Interviewer: The target is a GDSL-type esterase/lipase family protein from Providencia hangzhouensis, possibly a single domain of it, with this sequence: MVNRGINGDTTIGVIDRLSSITSMQPTKIFIMLGVNDIMTGKTVEDTYNNYIEIIKTLKSKGFDIYVQSTLLADHFKADNSKIIELNSKLVNFCKENNITYIDLNSGLTINEKLRGDLTIDGIHLNNKGYDIWKSEINKILNNK

The starting design is a 64-residue minibinder: MEEEEEFDPIIEEASPKGSLIIGLIRRRGDTVTLVREIVENPEDPEEIERALRRLEERMRRAAR

The predicted pose of the binder on its target:
């Protein structure tokens, strides 16, 4: 019998791949998804719906979920206006469900674009970018 | 016991072709430590398991 509560293609693939990671029995999972959906032409609505199904599935297994804002990019295939719209939906979902949302874009972007000195290819952080990421995570965990 | 450590996983998309960045995060006092790996074939559970073992070893080294 097919489970009709999980929709989408790339986010369902992520759920199938997570079993090895969740077998570690973590208490917290830090997740950032969505840029690949946007870069391959998925709508914000479909990306969001699939994203929240992943979050709900992980929550139902007892994990404490920390949603990291989908990073803005500096890449012609990445529509930053769609990423901003996605993040707005994710912020609202997290507020409604008492899920911690971590805004990484305030520290990693300038002029609504990923800072060029923080990235390898306009999408992925280099070591300098991850150093800033660690600082942002520390602020969130200290300020709770 | 002061040698027991808890690690929380980080899961990020690495490419449109389905690669993942997986990482481990640990906070001890005011210090946040992160180690991460790119997993090219995350549909292979053995590849994920080997990456997790490497991440644990690297976390111990980074914490020293």
């Amino acid at each position: 019998m097919v489970n009709r509560g999980i929709n989408g293609d790339t986010t369902i693939g992520v759920i199938d791949r997570l079993s090895s990671i969740t077998s570690m029995q973590p208490t917290k999972i830090f997740i950032m998804l969505g840029v690949n959906d946007i870069m391959t032409g998925k709508t914000v609505e479909d990306t969001y719906n699939n994203y929240i199904e992943i979050i709900k599935t992980l929550k139902s297994k007892g994990f404490d979920i920390y949603v990291q804002s989908t990073l803005l990019a500096d890449h012609f295939k990445a529509d930053n206006s769609k990423i901003i719209e996605l993040n707005s939906k994710l912020v609202n979902f997290c507020k409604e469900n008492n899920i911690t949302y971590i805004d990484l874009n305030s520290g990693l972007t300038i002029n609504e674009k990923l800072r060029g000195d923080l990235t390898i290819d306009g999408i992925h952080l280099n070591n300098k970018g991850y150093d800033i990421w660690k600082s942002e995570i520390n602020k969130i965990l200290n300020n709770k | 016991m002061e040698e027991e450590e808890e690690f929380d996983p980080i899961i990020e998309e690495a490419s449109p072709k389905g690669s993942l960045i997986i990482g481990l995060i640990r906070r001890r006092g005011d210090t946040v430590t992160l180690v991460r790996e790119i997993v090219e074939n995350p549909e292979d559970p053995e590849e994920i398991e080997r990456a997790l073992r490497r991440l644990e070893e690297r976390m111990r080294r980074a914490a020293r």

Where do they meet?

Designer: The binder's first strand pairs, backbone to backbone, with the target strand carrying F30 and M32. The following loop reaches target N36, M39 and H124, while other binder strands cover target Y130, W133 and I137. Every structure and outcome here comes from prediction, and none is an experimental measurement.

Interviewer: Each variant is compared with the template, the best design so far. What do the mutations F7→Y and D8→F do?

Designer: Computed binding goes up, and this variant becomes the template. In the first strand, Y7 only grazes the target, as F7 does. F8 gives up the aspartate's hydrogen bond to the target K28 backbone, still lies against K28 and F30, and adds L141. A ring plausibly suits that greasy patch, though the mutations aren't tested separately.

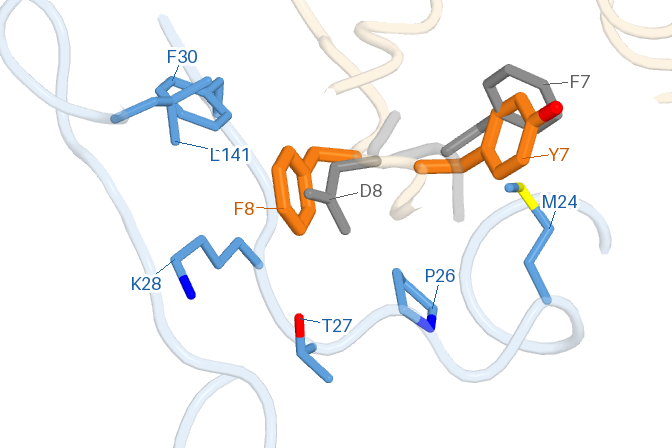
F7→Y and D8→F near target K28, F30 and L141, with old side chains gray, new ones orange and target residues blue. Each close-up shows one of several predicted models, with close polar atoms joined by dashes; the discussion ignores those that don't recur across predictions.

Interviewer: What about R36→T, in the fourth strand?

Designer: Predicted affinity falls, so R36 stays. The long arginine rests on target Y130, while threonine makes no lasting contact, probably for lack of reach.

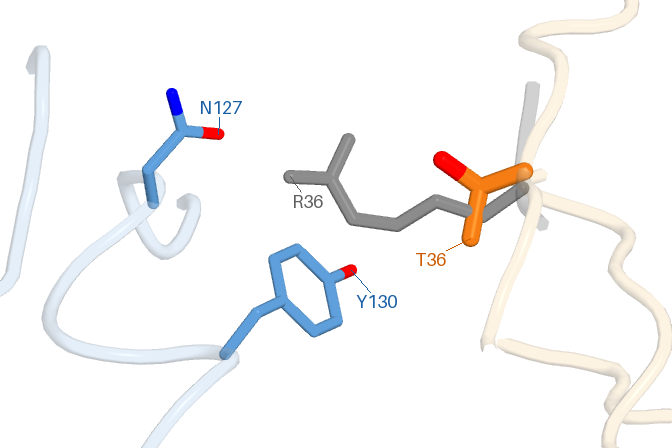
R36→T beside target N127 and Y130.

Interviewer: And E13→R with I38→M?

Designer: That pair is expected to hurt. E13, just past the first strand, hydrogen-bonds to the backbone of target G34, V35 and N36, an arrangement that suits a carboxylate. Arginine keeps only the main-chain link to target M32, and M38 in the fourth strand merely brushes target H124. I suspect the lost glutamate, but it isn't isolated.

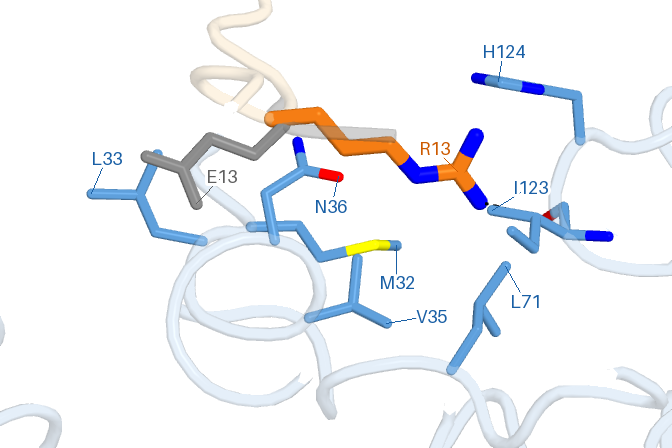
E13→R near target M32, L33, V35 and N36.

Interviewer: How does L24→Y fare?

Designer: Predicted affinity rises, making this the template. In the third strand, leucine touches target M24. Tyrosine instead lies against target L18 and I21 and hydrogen-bonds to the L18 backbone, so it seems to offer both a nonpolar face and a polar anchor. The whole binder also shifts, bringing its P9 against target L18 and S19, which may contribute.

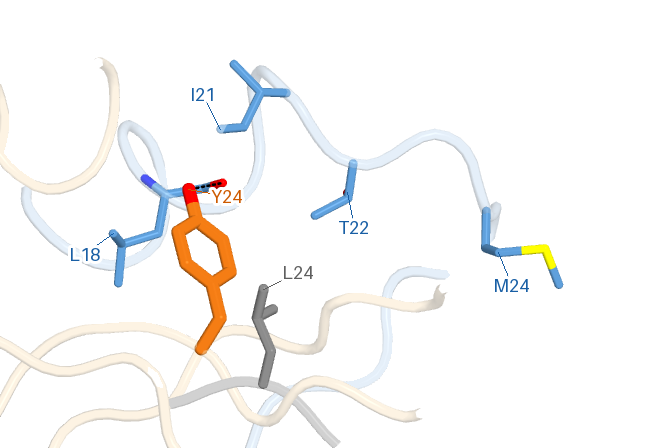
L24→Y among target L18, I21, T22 and M24.

Interviewer: Does I10→V matter?

Designer: Yes, computed binding goes down, and I10 stays. Both side chains touch target F30 from the first strand, so the contacts explain little. Valine may simply fill the space less well.

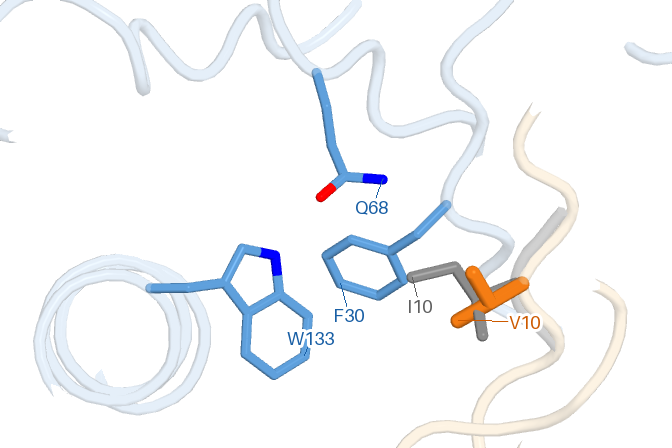
I10→V near target F30, Q68 and W133.

Interviewer: What happens with P9→F and R36→L?

Designer: Predicted affinity falls sharply. P9 nestles among target L18, S19, T22, T27 and I29, its backbone bonded to F30. Phenylalanine loses that bond and lies against target F30 and W133 instead, as the binder shifts and F8 leaves its patch. L36 also loses arginine's hydrogen bond to target Y130. Either mutation could be responsible.

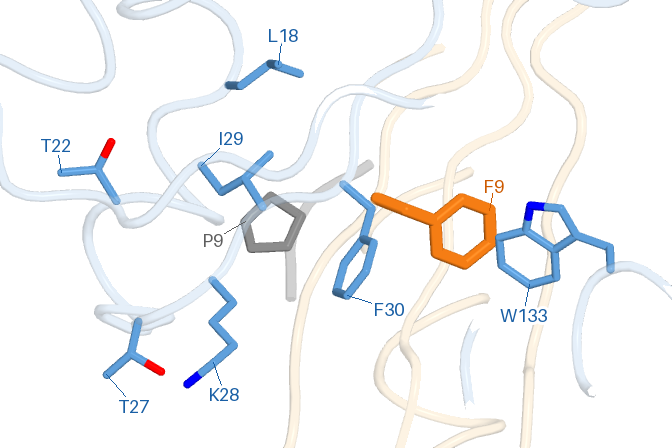
P9→F with target L18, T22, I29, F30 and W133.

Interviewer: And P9→I with L55→E?

Designer: These are expected to hurt badly. No reliable bound arrangement emerges, so there are no new contacts to read. Isoleucine may fit proline's niche poorly, or glutamate may be unwelcome on the binder's helix, where L55 grazes the nonpolar target L18.

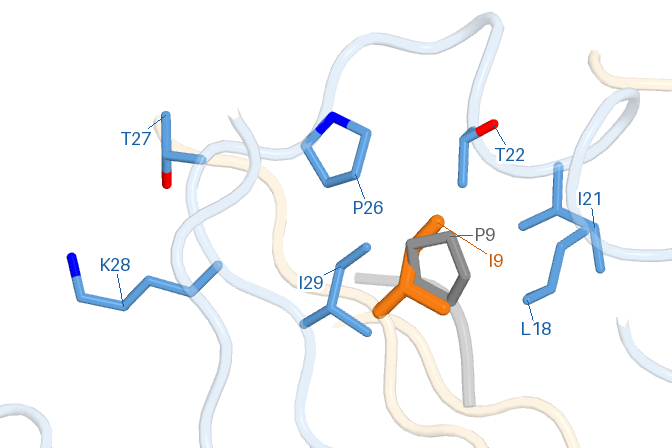
P9→I near target L18, I21, T22 and I29.

Interviewer: What of P16→T with L55→Y?

Designer: Computed binding goes down steeply, and the binder's placement is uncertain. In the template, P16 leans on target I123. Threonine could loosen that loop, or tyrosine could crowd the helix, and I can't separate the two.

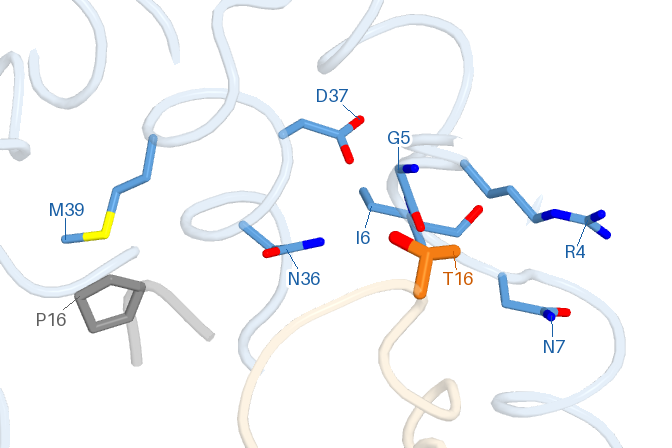
P16→T, with the variant laid onto the earlier design's pose, near target N36, D37 and M39.

Interviewer: How about I11→K with D30→N?

Designer: Predicted affinity falls a long way, with no trustworthy complex. I11 sits in the paired strand against target T11, V14, I15 and I31, where burying a charge would likely be costly. D30, in a loop, contacts target N138 through a backbone hydrogen bond, so that mutation looks milder, though it isn't tested alone.

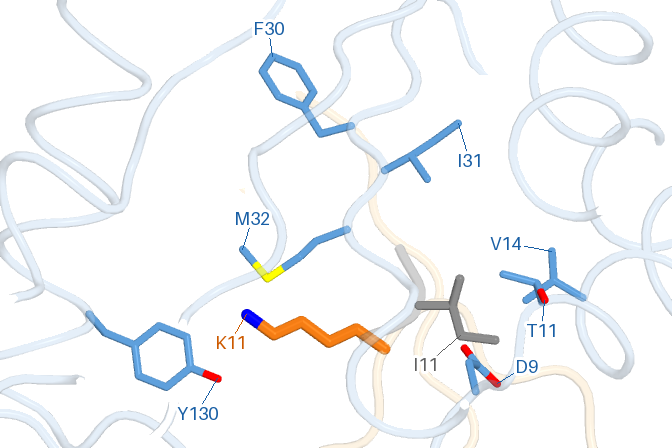
I11→K near target T11, V14, I31 and M32.

Interviewer: What does E12→M do?

Designer: It is expected to help, and it joins the template. At the end of the first strand, glutamate touches target M32 and hydrogen-bonds to Q68. Methionine keeps only the M32 contact, while binder G18 gains a backbone bond to target N36. I infer that an uncharged, greasy side chain is worth more here than the bond to Q68.

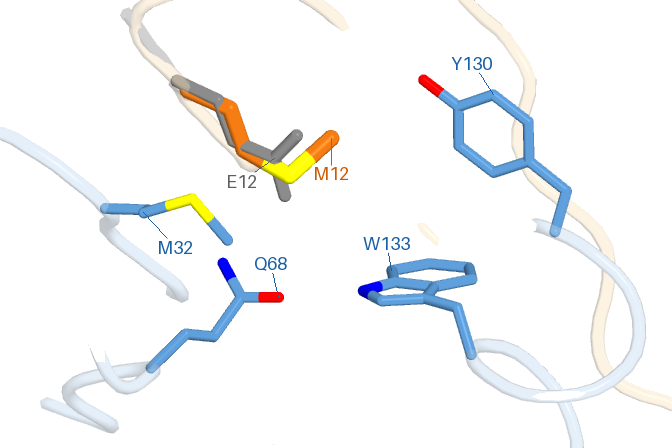
E12→M among target M32, Q68, Y130 and W133.

Interviewer: And S15→G with K17→P, in the loop?

Designer: Computed binding goes up, and both are carried forward. Serine's contacts with target N36 and M39 give way to a main-chain bond between G15 and target H124. K17 has no stable partner, whereas P17 lies against target M39, D121 and I123. Binder A14 also pairs with the target L125 backbone, and M12 reaches target W133. Glycine may permit a turn that proline then steadies.

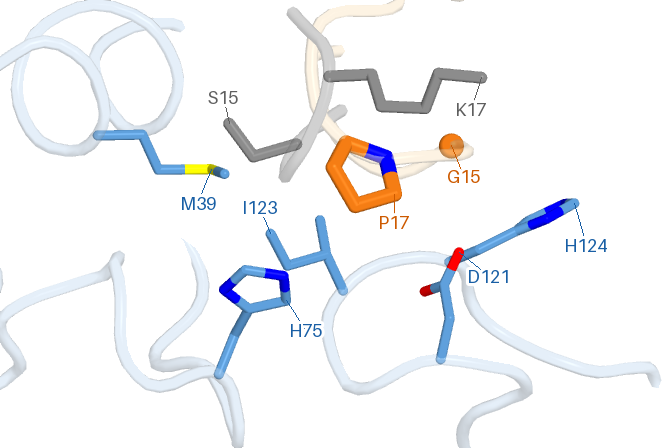
S15→G and K17→P, with the old binder laid onto the new pose, near target M39, D121, I123 and H124.

Interviewer: What if M12→E and Y24→L restore those starting residues?

Designer: Predicted affinity falls heavily. E12 regains the bond to target Q68 but loses W133, and L24 lacks tyrosine's bond to the target L18 backbone. The loop's main-chain links to target H124 and L125 also go. That agrees with the earlier single mutations at these positions.

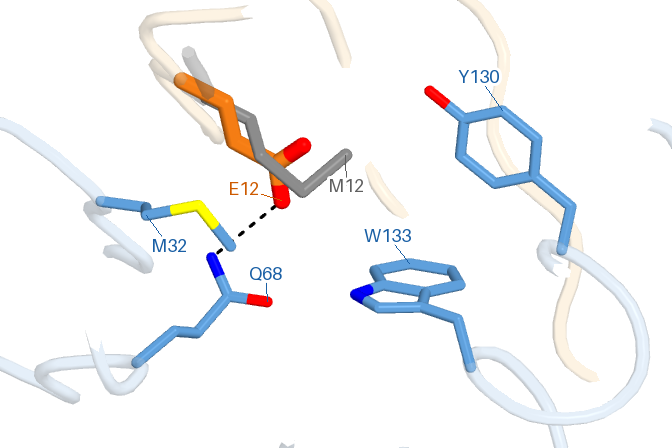
M12→E beside target M32, Q68 and W133.

Interviewer: What about P9→F with E13→F?

Designer: Computed binding goes down a great deal. F9 stays paired with the target strand but moves from target L18, S19 and I29 to I21 and P26. F13 touches target V35 and N36 without glutamate's hydrogen bonds. The binder shifts, pulling I11 off target T11, V14 and I15. The blame can't be divided.

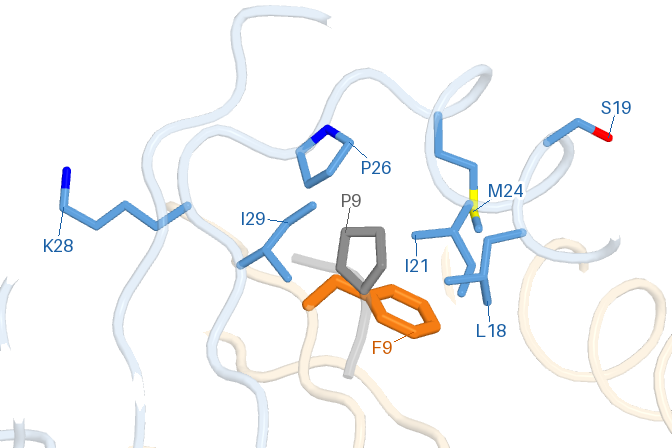
P9→F near target L18, S19, I21, P26 and I29.

Interviewer: And G23→E with I25→F?

Designer: They are expected to hurt severely, and the prediction finds no dependable placement. In the template, third-strand I25 fits against target F30, W133 and I137, while G23 skims target L18 from a loop. A ring might overfill the first spot, or glutamate might strain the second.

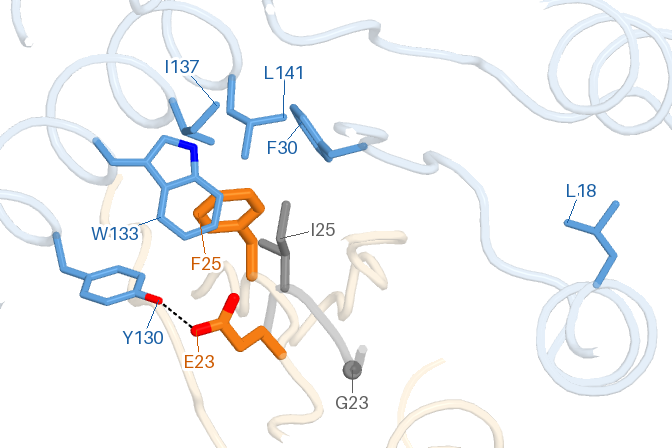
G23→E and I25→F with target L18, F30, W133 and I137.

Interviewer: How does M12→D compare?

Designer: Predicted affinity falls, so methionine stays. Aspartate touches target M32 but not W133, and the loop's main-chain links to target H124 and L125 disappear. As with glutamate, an acid seems ill suited to these nonpolar neighbors.

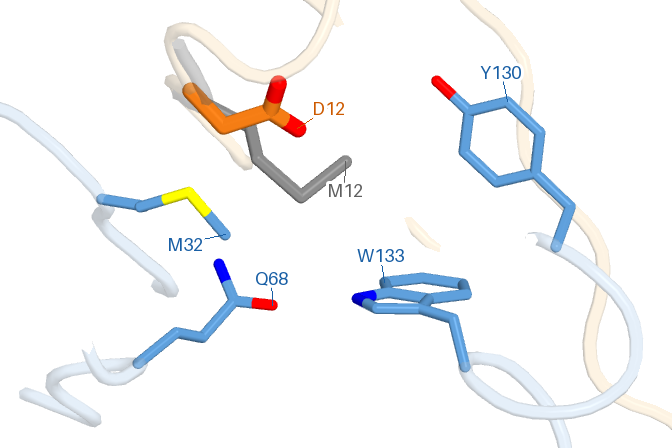
M12→D near target M32, Q68 and W133.

Interviewer: What comes of E13→A with P16→K?

Designer: Computed binding goes down. Alanine keeps target M32 and L33 but cannot bond to the backbone of G34, V35 and N36. K16 touches target H124, as proline does, and adds a backbone bond there, yet binder A14 and G15 lose theirs. Both lost anchoring and a looser loop are plausible causes.

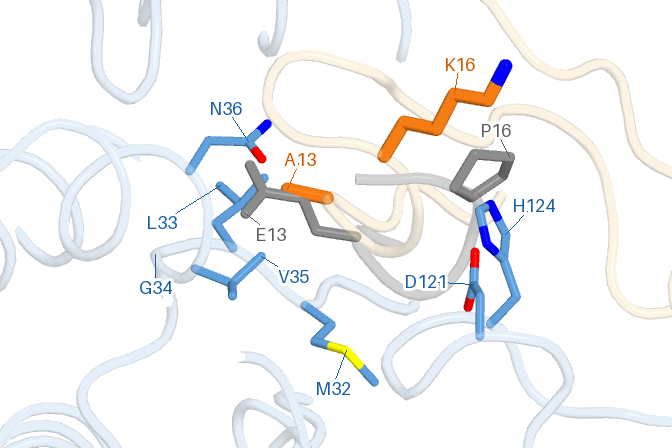
E13→A and P16→K near target G34, V35, N36 and H124.

Interviewer: And G15→S alone?

Designer: It is expected to hurt. Serine touches target I123 and H124 and still makes a backbone bond to H124, but binder A14 loses target L125 and P17 loses target D121. With P17 held constant, this shows that glycine itself matters, probably by letting the loop seat properly.

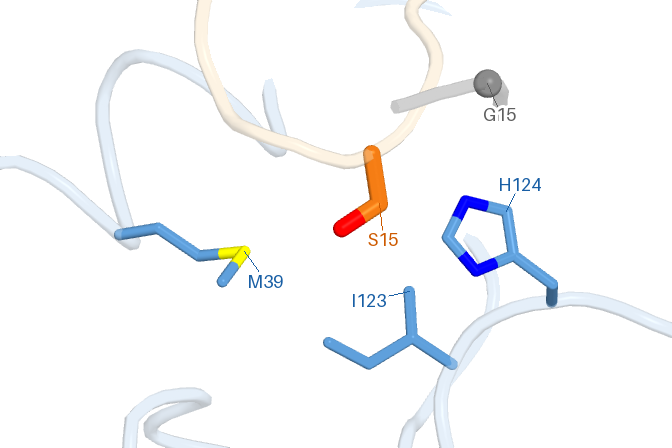
G15→S, with the old binder laid onto the new pose, beside target M39, I123 and H124.

Interviewer: What about G15→W?

Designer: Predicted affinity falls here too. Tryptophan adds packing against target M39 and I123, but binder A14 parts from target L125 and P16 from target H124. A small and a large side chain both appear to displace the loop.

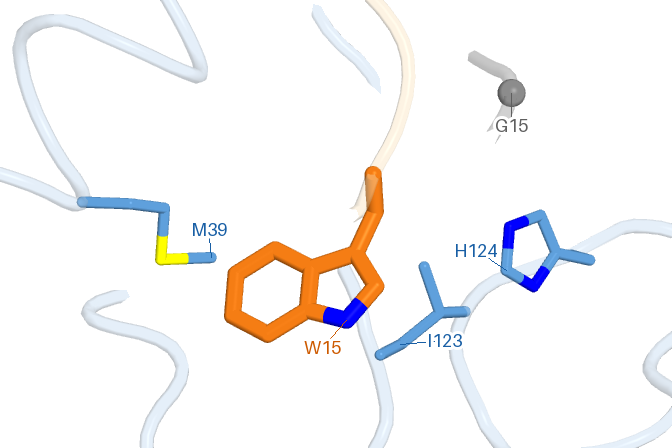
G15→W, with the old binder laid onto the new pose, near target M39, I123 and H124.

Interviewer: And V32→L, in the fourth strand?

Designer: Computed binding goes down, so valine stays. Leucine keeps target I137 and N138 and adds K134 and L141, but the loop's main-chain links to target H124 and L125 are lost. The extra bulk may tilt the binder, although the local contacts don't show why.

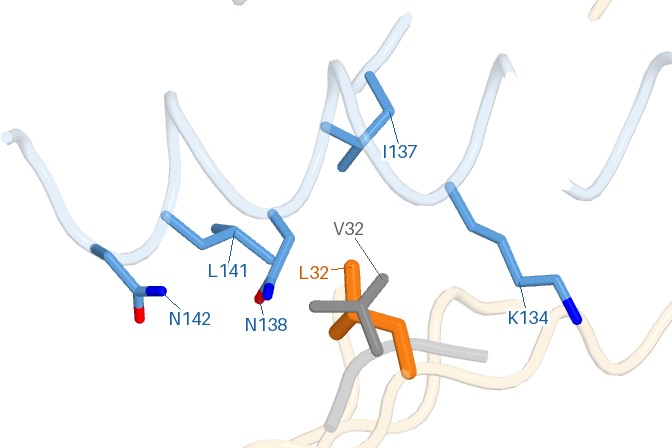
V32→L among target K134, I137, N138 and L141.

Interviewer: Which design comes out best overall?

Designer: The one carrying F7→Y, D8→F, E12→M, S15→G, K17→P and L24→Y. Its predicted affinity is far above the starting design's, and its interface is modelled with confidence. Its sequence is: MEEEEEYFPIIMEAGPPGSLIIGYIRRRGDTVTLVREIVENPEDPEEIERALRRLEERMRRAAR

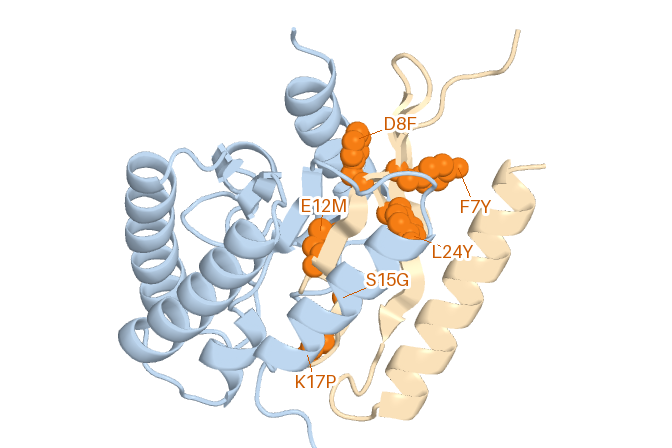
The whole final complex, with the target pale blue, the binder pale orange and side chains that differ from the start as orange spheres.

Interviewer: So what does this target want from a binder?

Designer: The predictions favor a strand paired with target F30 and M32 and lined with nonpolar side chains: F8, a compact P9, I10, I11 and M12. They favor E13 against the backbone of target G34 to N36, then G15, P16 and P17 in a loop that hugs target H124 and L125. Y24 supplies a ring and a hydrogen bond at target L18, while I25 and V32 cover the target helix around I137. The evidence for positions 8, 9, 11, 13, 16, 17 and 25 comes only from paired mutations, so it is less firm.

The predictions disfavor acids at binder position 12, serine or tryptophan at 15, shortening I10 or R36, and enlarging V32. Above all, they disfavor extra packing that comes at the cost of the loop's backbone hydrogen bonds.